# A nanobody against a bacterial cupin domain protein

A tryptophan stands out on one strand of this bacterial cupin domain protein, amid phenylalanines, leucines and an isoleucine that form a largely hydrophobic site. The binder is a 115-residue nanobody (VHH). Every structure and outcome here comes from computation, and no binding has been measured.

Target sequence: MPIIQGPNANVPTAEFAHWGLATFKTGMRNVTRAHFHDCDEFVFMISGVMVMRSEGVEYTLRKGDVLVTRMGDEHEILEILEDTTYFWLETELRGRKRTGHLHRGEDD

Starting nanobody: EVQLVESGGGLVQAGESLRLSCAASGSTSGILVMGWYRQPPGKQREGVAAIVGDDFTIYAESVKGRFAISKANAKNTVYLQMNSLRPEDTAVYYCKVAETESEYWGQGTQVTVSS

The predicted pose of the binder on its target:
Amino acid sequence: MPIIQGPNANVPTAEFAHWGLATFKTGMRNVTRAHFHDCDEFVFMISGVMVMRSEGVEYTLRKGDVLVTRMGDEHEILEILEDTTYFWLETELRGRKRTGHLHRGEDD
Amino acid sequence: EVQLVESGGGLVQAGESLRLSCAASGSTSGILVMGWYRQPPGKQREGVAAIVGDDFTIYAESVKGRFAISKANAKNTVYLQMNSLRPEDTAVYYCKVAETESEYWGQGTQVTVSS
């Protein structure tokens, strides 16, 4: 289950392998295919507003929010409500150590 | 476009300190994240620390409490203060900065920590 923490919340520390930025424009919908990873992922909202679904639950994320998706959690970006930039960070691969976006029924 | 110049690496003994610098030049106004990776001998490149905007610093667990990331916005420079160095910190250290559509990497600077 993802953890959403508002502004000034502590972000759990972890051994991490990759980090980067993602940017999406207002009005984009179904931005990613529903997927999971062989690692945990932290999404840190820098600016904007977007709707994500994680394990069947929708979250509206705004500047300062952090969404954590655990290894194996199916998640997707449903809609960009305001031009969005977020920082993402992925931990070291675990389990079967497959890279990238994995899809239930295809890669599991 | 952004160019990165790293400095401050070298050979030190365990327990000593080093400070790495990474100066960004060119079209720097769009930079949102600055940080450091390292590649130990024979291992994959791994994240060390990042500073997101002005407020958010993140550290790998193996360096937390020993390393400190900071930046000087007026100089477009990110620093990594490395204290209590251990032989396991031996690696090529890379600066990475990111803007909305692009990321940039430094050339790498060697840090060698002898016992």
């Amino acid at each position: 289950m993802p953890i959403i923490q508002g502004p000034n919340a502590n972000v759990p520390t972890a051994e991490f392998a990759h980090w980067g930025l993602a940017t999406f424009k207002t009005g984009m919908r179904n931005v990613t295919r529903a997927h999971f990873h062989d690692c945990d992922e932290f999404v840190f909202m820098i600016s904007g507003v977007m709707v994500m679904r994680s394990e069947g639950v929708e979250y509206t994320l705004r500047k300062g929010d952090v969404l954590v998706t655990r290894m194996g959690d199916e998640h997707e970006i449903l809609e960009i409500l305001e031009d969005t930039t977020y920082f993402w960070l992925e931990t070291e691969l675990r389990g079967r150590k497959r890279t990238g976006h994995l899809h239930r029924g295809e890669d599991d | 476009e952004v160019q990165l110049v790293e400095s401050g690496g070298g050979l030190v003994q365990a327990g000593e300190s080093l400070r790495l610098s990474c100066a960004a030049s060119g079209s720097t106004s769009g930079i949102l994240v600055m940080g450091w990776y390292r590649q130990p001998p024979g291992k994959q490149r791994e994240g060390v620390a990042a500073i997101v905007g002005d407020d958010f610093t993140i550290y790998a667990e193996s360096v937390k409490g020993r390393f400190a990331i900071s930046k000087a916005n007026a100089k477009n420079t990110v620093y990594l203060q490395m204290n209590s160095l251990r032989p396991e910190d031996t690696a090529v250290y890379y600066c990475k900065v990111a803007e909305t559509e692009s990321e940039y990497w430094g050339q790498g600077t060697q840090v060698t920590v002898s016992s």

Numbering is sequential along each chain and follows no antibody scheme. In the starting model, the target's Trp19 is surrounded by binder Val33, Tyr37, Ala50 and Lys96, with Tyr37 and Lys96 also hydrogen bonding to its backbone. Binder Val52 and Ile58, in CDR2, lie against target Phe87 and its hydrophobic neighbors, while CDR1 and CDR3 meet target Leu21.

All substitutions are in the binder. Each candidate is built from and compared with the parent, the best design up to that point.

## Candidate 1: L32I and Y59Q

L32I with Y59Q is predicted to be neutral. In CDR1, isoleucine rests on target Leu21 as leucine does, a swap of similar hydrocarbon side chains. Binder Tyr59 in CDR2 only grazes target Thr13, Ala14 and Phe16, and glutamine still brushes Phe16, so there is probably little to lose. The starting design remains the parent.

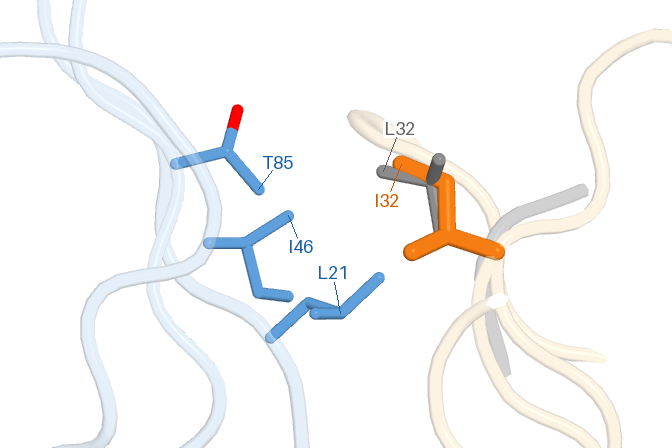
L32I beside target Leu21, Ile46 and Thr85, with the old side chain in gray, the new one in orange and target residues in blue. Throughout, dashed lines are the polar contacts of just the one model drawn; the text follows the consensus of the predictions, so the two can differ.

## Candidate 2: L32P and Y59E

The pairing of L32P and Y59E is expected to leave affinity about the same, and the parent stays. Proline's nonpolar ring preserves the contact with target Leu21. Glutamate at binder position 59 just skims target Phe16, perhaps leaving its charge free to face water.

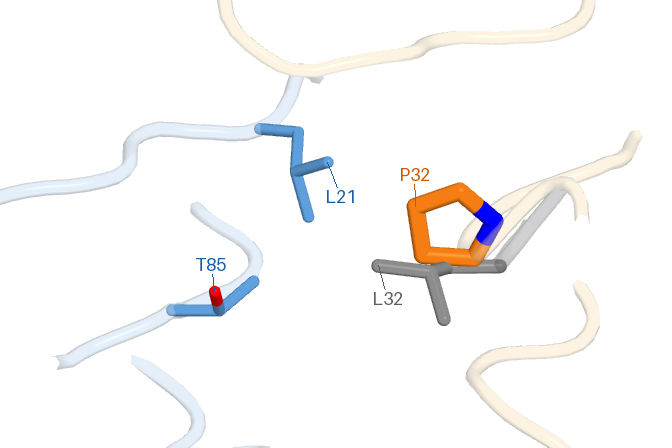
L32P with target Leu21 and Thr85.

## Candidate 3: V52L and K96N

Together, V52L and K96N are predicted to be severely damaging, and neither is kept. In the parent, binder Val52 sits on target Ile46 and Phe87, and Lys96 in CDR3 lies along target Trp19 and bonds to its backbone. The candidate has no reliable bound model. Leucine branches farther from the backbone and may fit poorly, while asparagine is short and polar, but their effects cannot be separated.

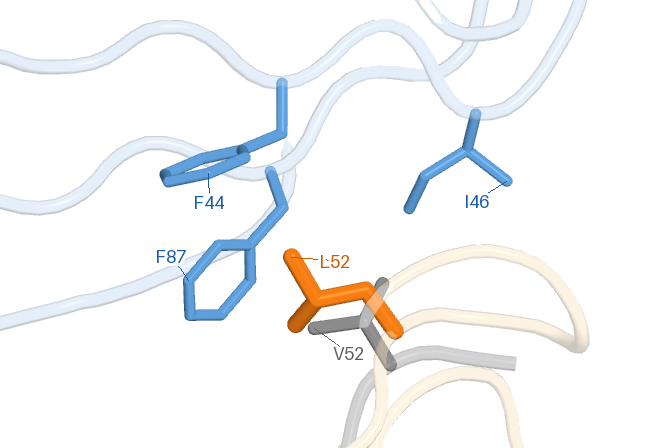
V52L with target Phe44, Ile46 and Phe87.

## Candidate 4: L32V and I58M

A nanobody carrying L32V and I58M is expected to be a weaker binder, so the parent stands. Valine shortens the side chain facing target Leu21. Methionine puts a long, flexible chain where the compact binder Ile58 meets target Phe44, Phe87 and Leu89. Either could loosen the fit, but the modelled complex is too uncertain to show new contacts.

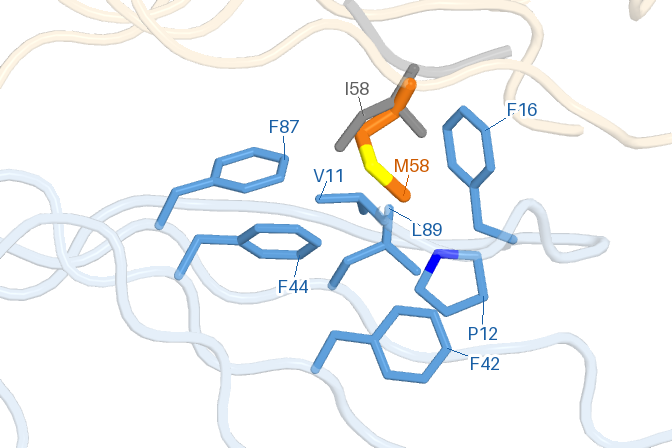
I58M among target Phe16, Phe44, Phe87 and Leu89.

## Candidate 5: A50G and Y59V

A50G plus Y59V is predicted to be tolerated, without displacing the parent. Glycine removes the CDR2 methyl group that touches target Trp19 and Phe87, and valine at position 59 only grazes target Thr13. Binder Tyr37 and Ala98 lose contact with target His18 and Leu21, respectively. Meanwhile, binder Asp55 gains a salt bridge to target Lys63, and binder Phe56 settles on target Gly64 and Val66. These gains may offset the losses.

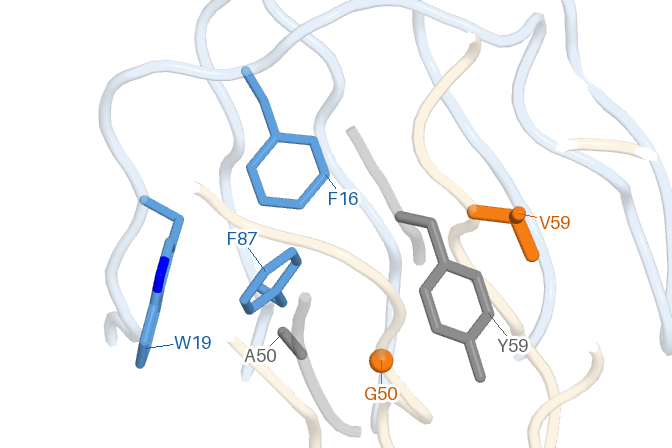
Y59V and A50G with target Phe16, Trp19 and Phe87.

## Candidate 6: I58N

On its own, I58N is expected to reduce affinity, and it is dropped. Isoleucine reaches target Phe44, Phe87 and Leu89, whereas asparagine retains only Leu89. Binder Ala60 also comes away from target Phe16. An amide gives up favorable interactions with water when it enters a hydrophobic patch, which, along with the lost packing, probably explains the decline.

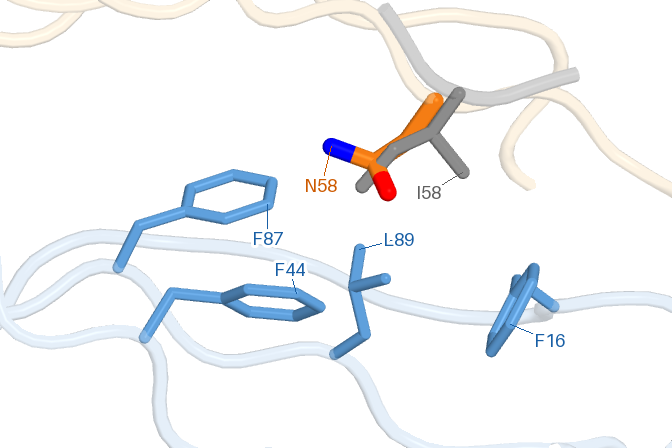
I58N with target Phe16, Phe44, Phe87 and Leu89.

## Candidate 7: V33Y and E99V

Combining V33Y with E99V is expected to hurt badly, leaving the parent in place. Binder Val33 in CDR1 nestles among target Trp19, Leu21 and Phe87, while Glu99 in CDR3 hardly reaches target Leu21. No dependable bound arrangement emerges for the candidate. Crowding by the much larger tyrosine is plausible, although E99V may contribute.

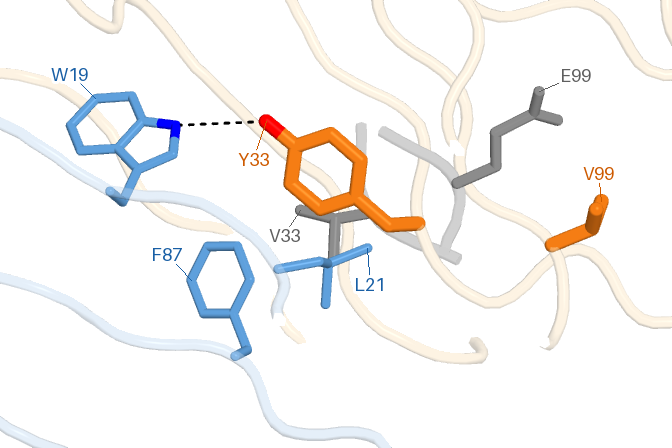
V33Y and E99V with target Trp19, Leu21 and Phe87.

## Candidate 8: V52I and E103T

For V52I with E103T, the prediction is neutral and the parent is unchanged. Isoleucine keeps valine's contacts with target Ile46 and Phe87 and extends to Phe44. Position 103 in CDR3 has no lasting contact either way. Binder Asp55 and Phe56 engage target Lys63, Gly64 and Val66, but binder Tyr37 leaves target His18 and binder Ala60 leaves target Phe16. The trade appears roughly even.

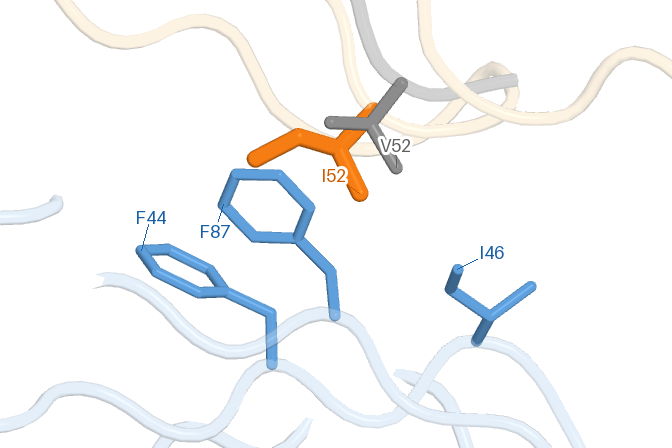
V52I with target Phe44, Ile46 and Phe87.

## Candidate 9: T57I and S102A

T57I and S102A together are predicted to be beneficial, and this candidate becomes the parent. Both remove a hydroxyl group, in CDR2 and CDR3 respectively, yet neither position steadily touches the target before or after. Binder Asp55 pairs with target Lys63, binder Phe56 meets target Gly64 and Val66, and binder Tyr37 loses target His18. Those shifts also occur in neutral candidates, so the contacts do not fully explain the gain. An effect on loop conformation is possible.

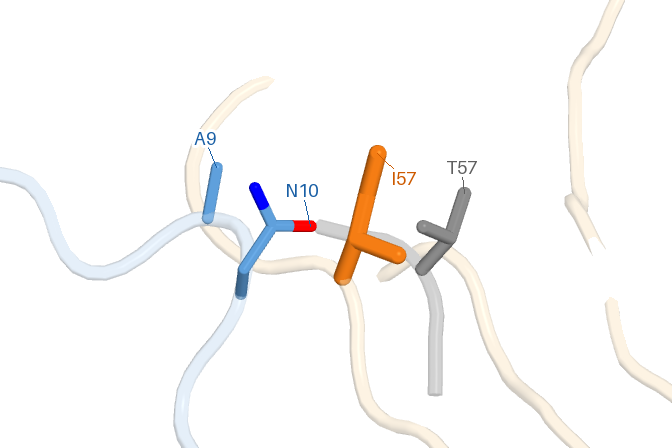
T57I near target Ala9 and Asn10.

## Candidate 10: E99T

E99T is expected to make little difference to affinity and is not adopted. Threonine, like glutamate, makes only glancing contact with target Leu21. The negative charge at this peripheral CDR3 position therefore seems dispensable.

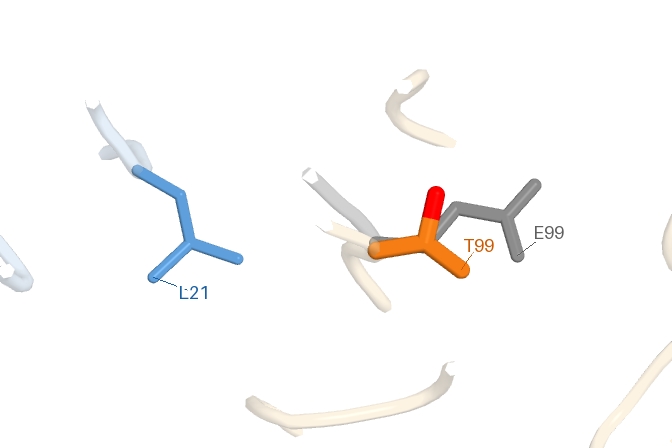
E99T near target Leu21.

## Candidate 11: V52I

Introduced alone into this parent, V52I is predicted to be neutral. The extra carbon again adds target Phe44 to the contacts with Ile46 and Phe87, and binder Asp55 now also rests against target Lys63. There is apparently room for isoleucine, but the added contact brings no clear advantage here. The parent keeps valine.

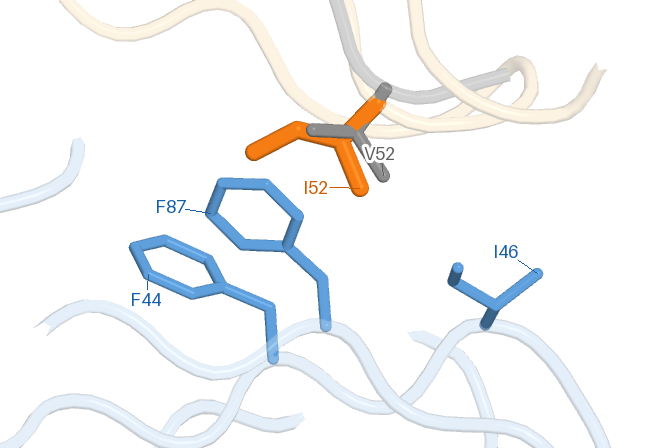
V52I against target Phe44, Ile46 and Phe87.

## Candidate 12: I58M and T100I

The combination of I58M and T100I is predicted to be deleterious and is set aside. Methionine holds target Phe44 and Leu89 and reaches Val11, but loses Phe87, while binder Ala60 loses target Phe16. In CDR3, isoleucine makes firmer contact with target Thr23 than Thr100 does in this parent. Both candidates containing Met58 fall behind, which suggests a poor shape match, though neither isolates it.

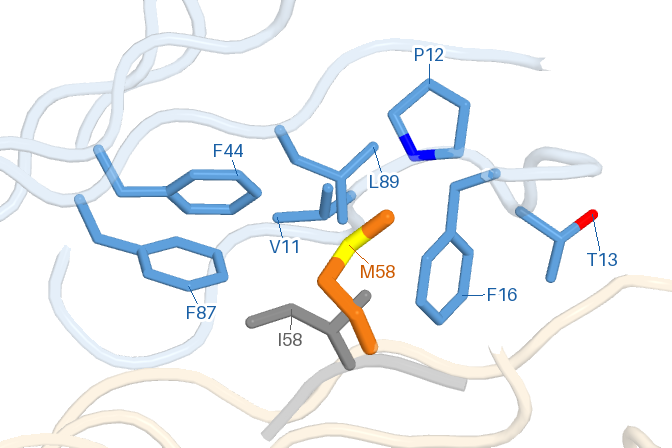
I58M with target Val11, Phe16, Phe44, Phe87 and Leu89.

## Candidate 13: F56Y

With F56Y, affinity is expected to hold steady, and the parent is retained. Binder Phe56 in CDR2 covers target Phe44, Gly64 and Val66. Tyrosine keeps Phe44 and Val66 and exchanges Gly64 for Met45, hydrogen bonding to its backbone. Binder Glu61 also gains a backbone hydrogen bond with target Ala14. New hydrogen bonds often just replace bonds to water, which may be why these bring no net benefit.

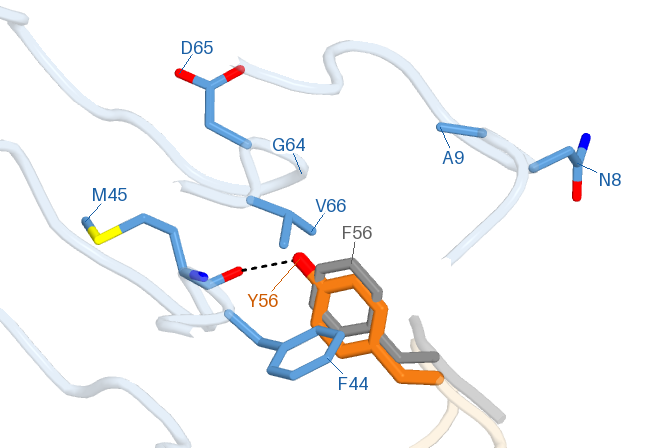
F56Y with target Phe44, Met45, Gly64 and Val66.

## Candidate 14: I58V and K96V

I58V with K96V is expected to enhance affinity, and both pass into the new parent. Valine at position 58 keeps target Phe44 and Leu89 while releasing Phe87. Valine at position 96 gives up lysine's packing and backbone bond at target Trp19. That tryptophan also loses contact with binder Val33 and its bond to binder Tyr37, but gains binder Ala50. Binder Glu61 forms a backbone bond with target Ala14.

With so much lost, the contacts do not readily explain the result. Smaller side chains may let the surfaces settle, or removing a partly buried charge may help, and neither substitution can take sole credit.

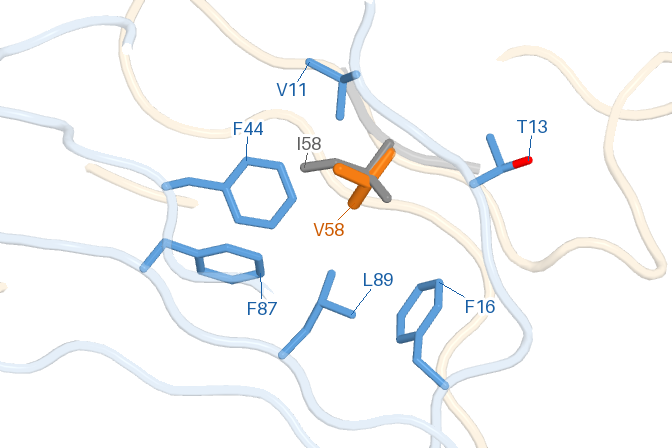
I58V with target Phe16, Phe44, Phe87 and Leu89.

## Candidate 15: F56I and V58H

F56I together with V58H is expected to give a far weaker binder, so the parent carries on. Both original residues touch target Phe44, with Phe56 also on target Gly64 and Val66, and Val58 on target Leu89. The candidate cannot be placed on the target with confidence. Losing a flat aromatic ring while adding a bulky, polar imidazole nearby plausibly disrupts this hydrophobic patch.

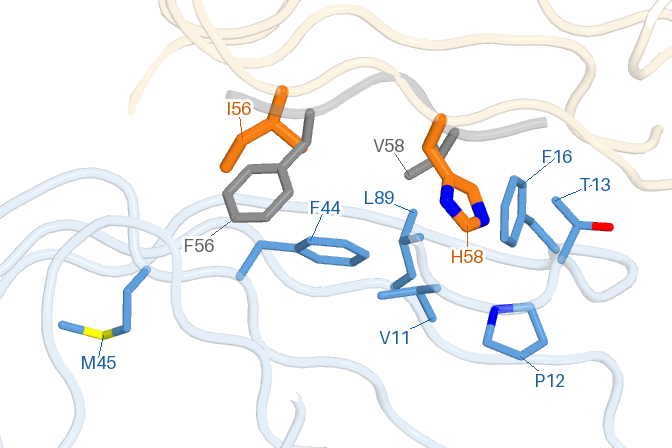
V58H and F56I with target Phe16, Phe44, Met45 and Leu89.

## Candidate 16: L32F and F56S

Pairing L32F with F56S is predicted to be strongly deleterious, and both are discarded. Phenylalanine adds bulk where binder Leu32 meets target Leu21, and serine is too small to replace the ring over target Phe44, Gly64 and Val66. No trustworthy complex is obtained. Both candidates lacking an aromatic residue at position 56 fare very poorly, suggesting that the ring matters, although each carries a second substitution.

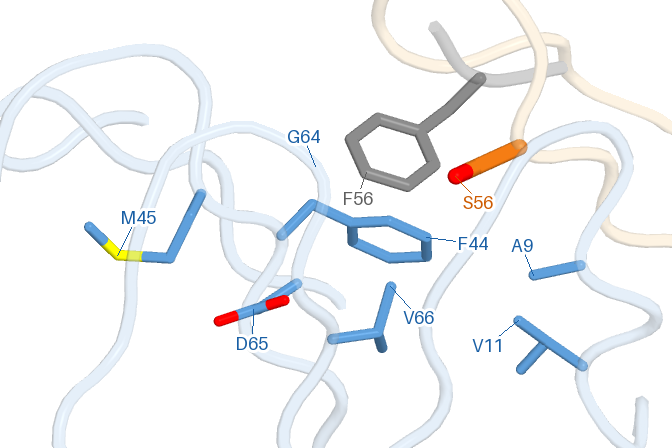
F56S with target Phe44, Gly64 and Val66.

## Candidate 17: V33T and G53P

V33T and G53P are jointly expected to reduce affinity sharply, and the parent is kept. Threonine resembles valine in shape but brings a hydroxyl toward target Leu21 and Phe87. Binder Gly53 has no stable target contact, yet proline would restrict the CDR2 backbone there. The binding mode becomes uncertain, so unwanted polarity and a distorted loop both remain possible causes.

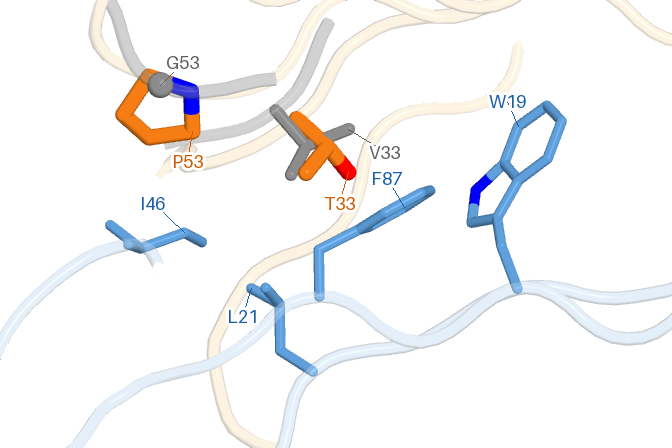
V33T and G53P with target Trp19, Leu21, Ile46 and Phe87.

## Candidate 18: V52I

In the parent bearing Val58 and Val96, V52I is predicted to be advantageous and is carried forward. Isoleucine once more adds target Phe44 to Ile46 and Phe87. Binder Val58 gains target Phe16 and binder Asp55 leans on target Lys63, while binder Glu61 loses its packing against target Ala14. The same substitution is neutral in earlier backgrounds. One interpretation is that the smaller residue at position 58 lets Ile52 fit better against the shared patch.

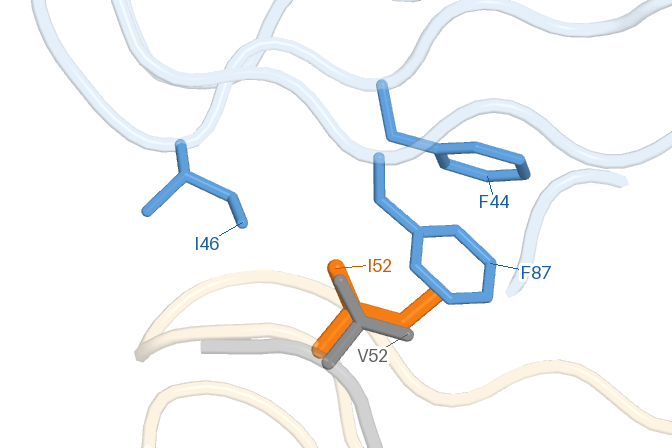
V52I beside target Phe44, Ile46 and Phe87.

## Candidate 19: L32E and I52V

L32E with the reversion I52V is expected to hurt, so the parent stays. Glutamate leaves target Leu21 for Ile46, placing a charged side chain beside hydrocarbon. Valine retains target Ile46 and Phe87 but loses Phe44. Undoing the preceding gain could explain the decline by itself, so the cost of glutamate is unclear.

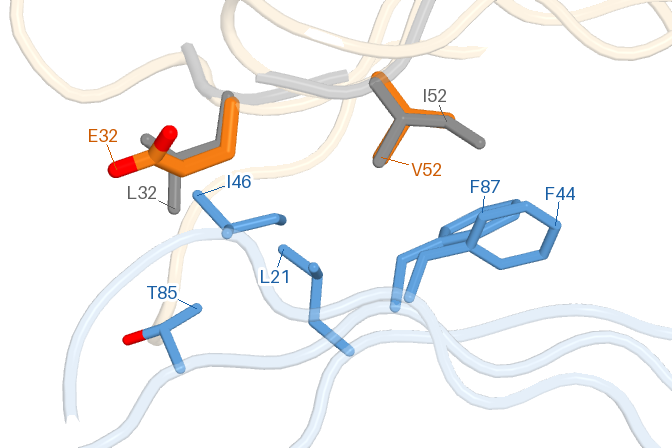
I52V and L32E with target Leu21, Phe44, Ile46 and Phe87.

## The final design

Candidate 18 is the best overall, carrying V52I, T57I, I58V, K96V and S102A. It is expected to be a much stronger binder than the starting nanobody, and its interface is modelled with confidence.

Final sequence: EVQLVESGGGLVQAGESLRLSCAASGSTSGILVMGWYRQPPGKQREGVAAIIGDDFIVYAESVKGRFAISKANAKNTVYLQMNSLRPEDTAVYYCVVAETEAEYWGQGTQVTVSS

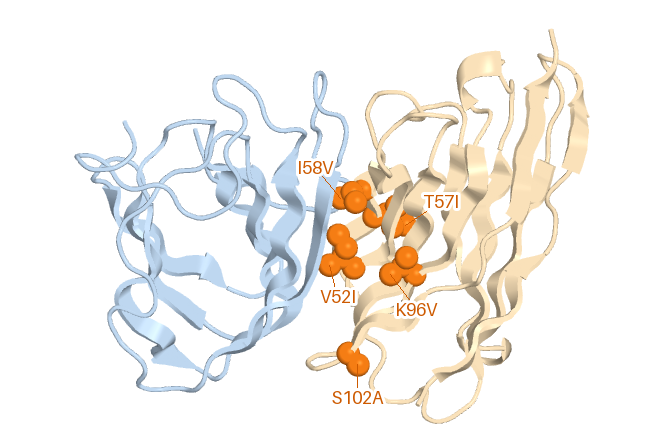
The whole final complex, with the target in pale blue, the binder in pale orange and side chains that differ from the start as orange spheres.

## What this target wants from a binder

The predictions favor closely fitted hydrophobic side chains around target Phe44, Ile46 and Phe87. In the binder, that means isoleucine at 52 alongside valine at 58, and phenylalanine or tyrosine at 56. Binder Val33 covers target Leu21 and Phe87, while position 32 accepts leucine, isoleucine or proline against Leu21. Binder Tyr37 and Ala50 hold target Trp19 in the final model, with Tyr37 bonding to its backbone, and the lysine at 96 can give way to valine when I58V accompanies it.

Polar contacts border this core. Binder Asp54 and Asp55 form salt bridges with target Lys63, and framework residues Gly47, Glu61 and Ser62 hydrogen bond to target Phe16, Ala14 and Glu15, respectively. Binder positions 59, 99 and 103 appear permissive, while Ile57 and Ala102 are favored as a pair despite lacking steady contacts.

The clearest thing to avoid is a polar residue such as asparagine at binder position 58. On evidence from paired substitutions, the predictions also disfavor methionine or histidine there, loss of the ring at 56, bulk or polarity at 33, leucine at 52 and proline at 53. Overall, they favor side chains that fit well together over simply adding contacts.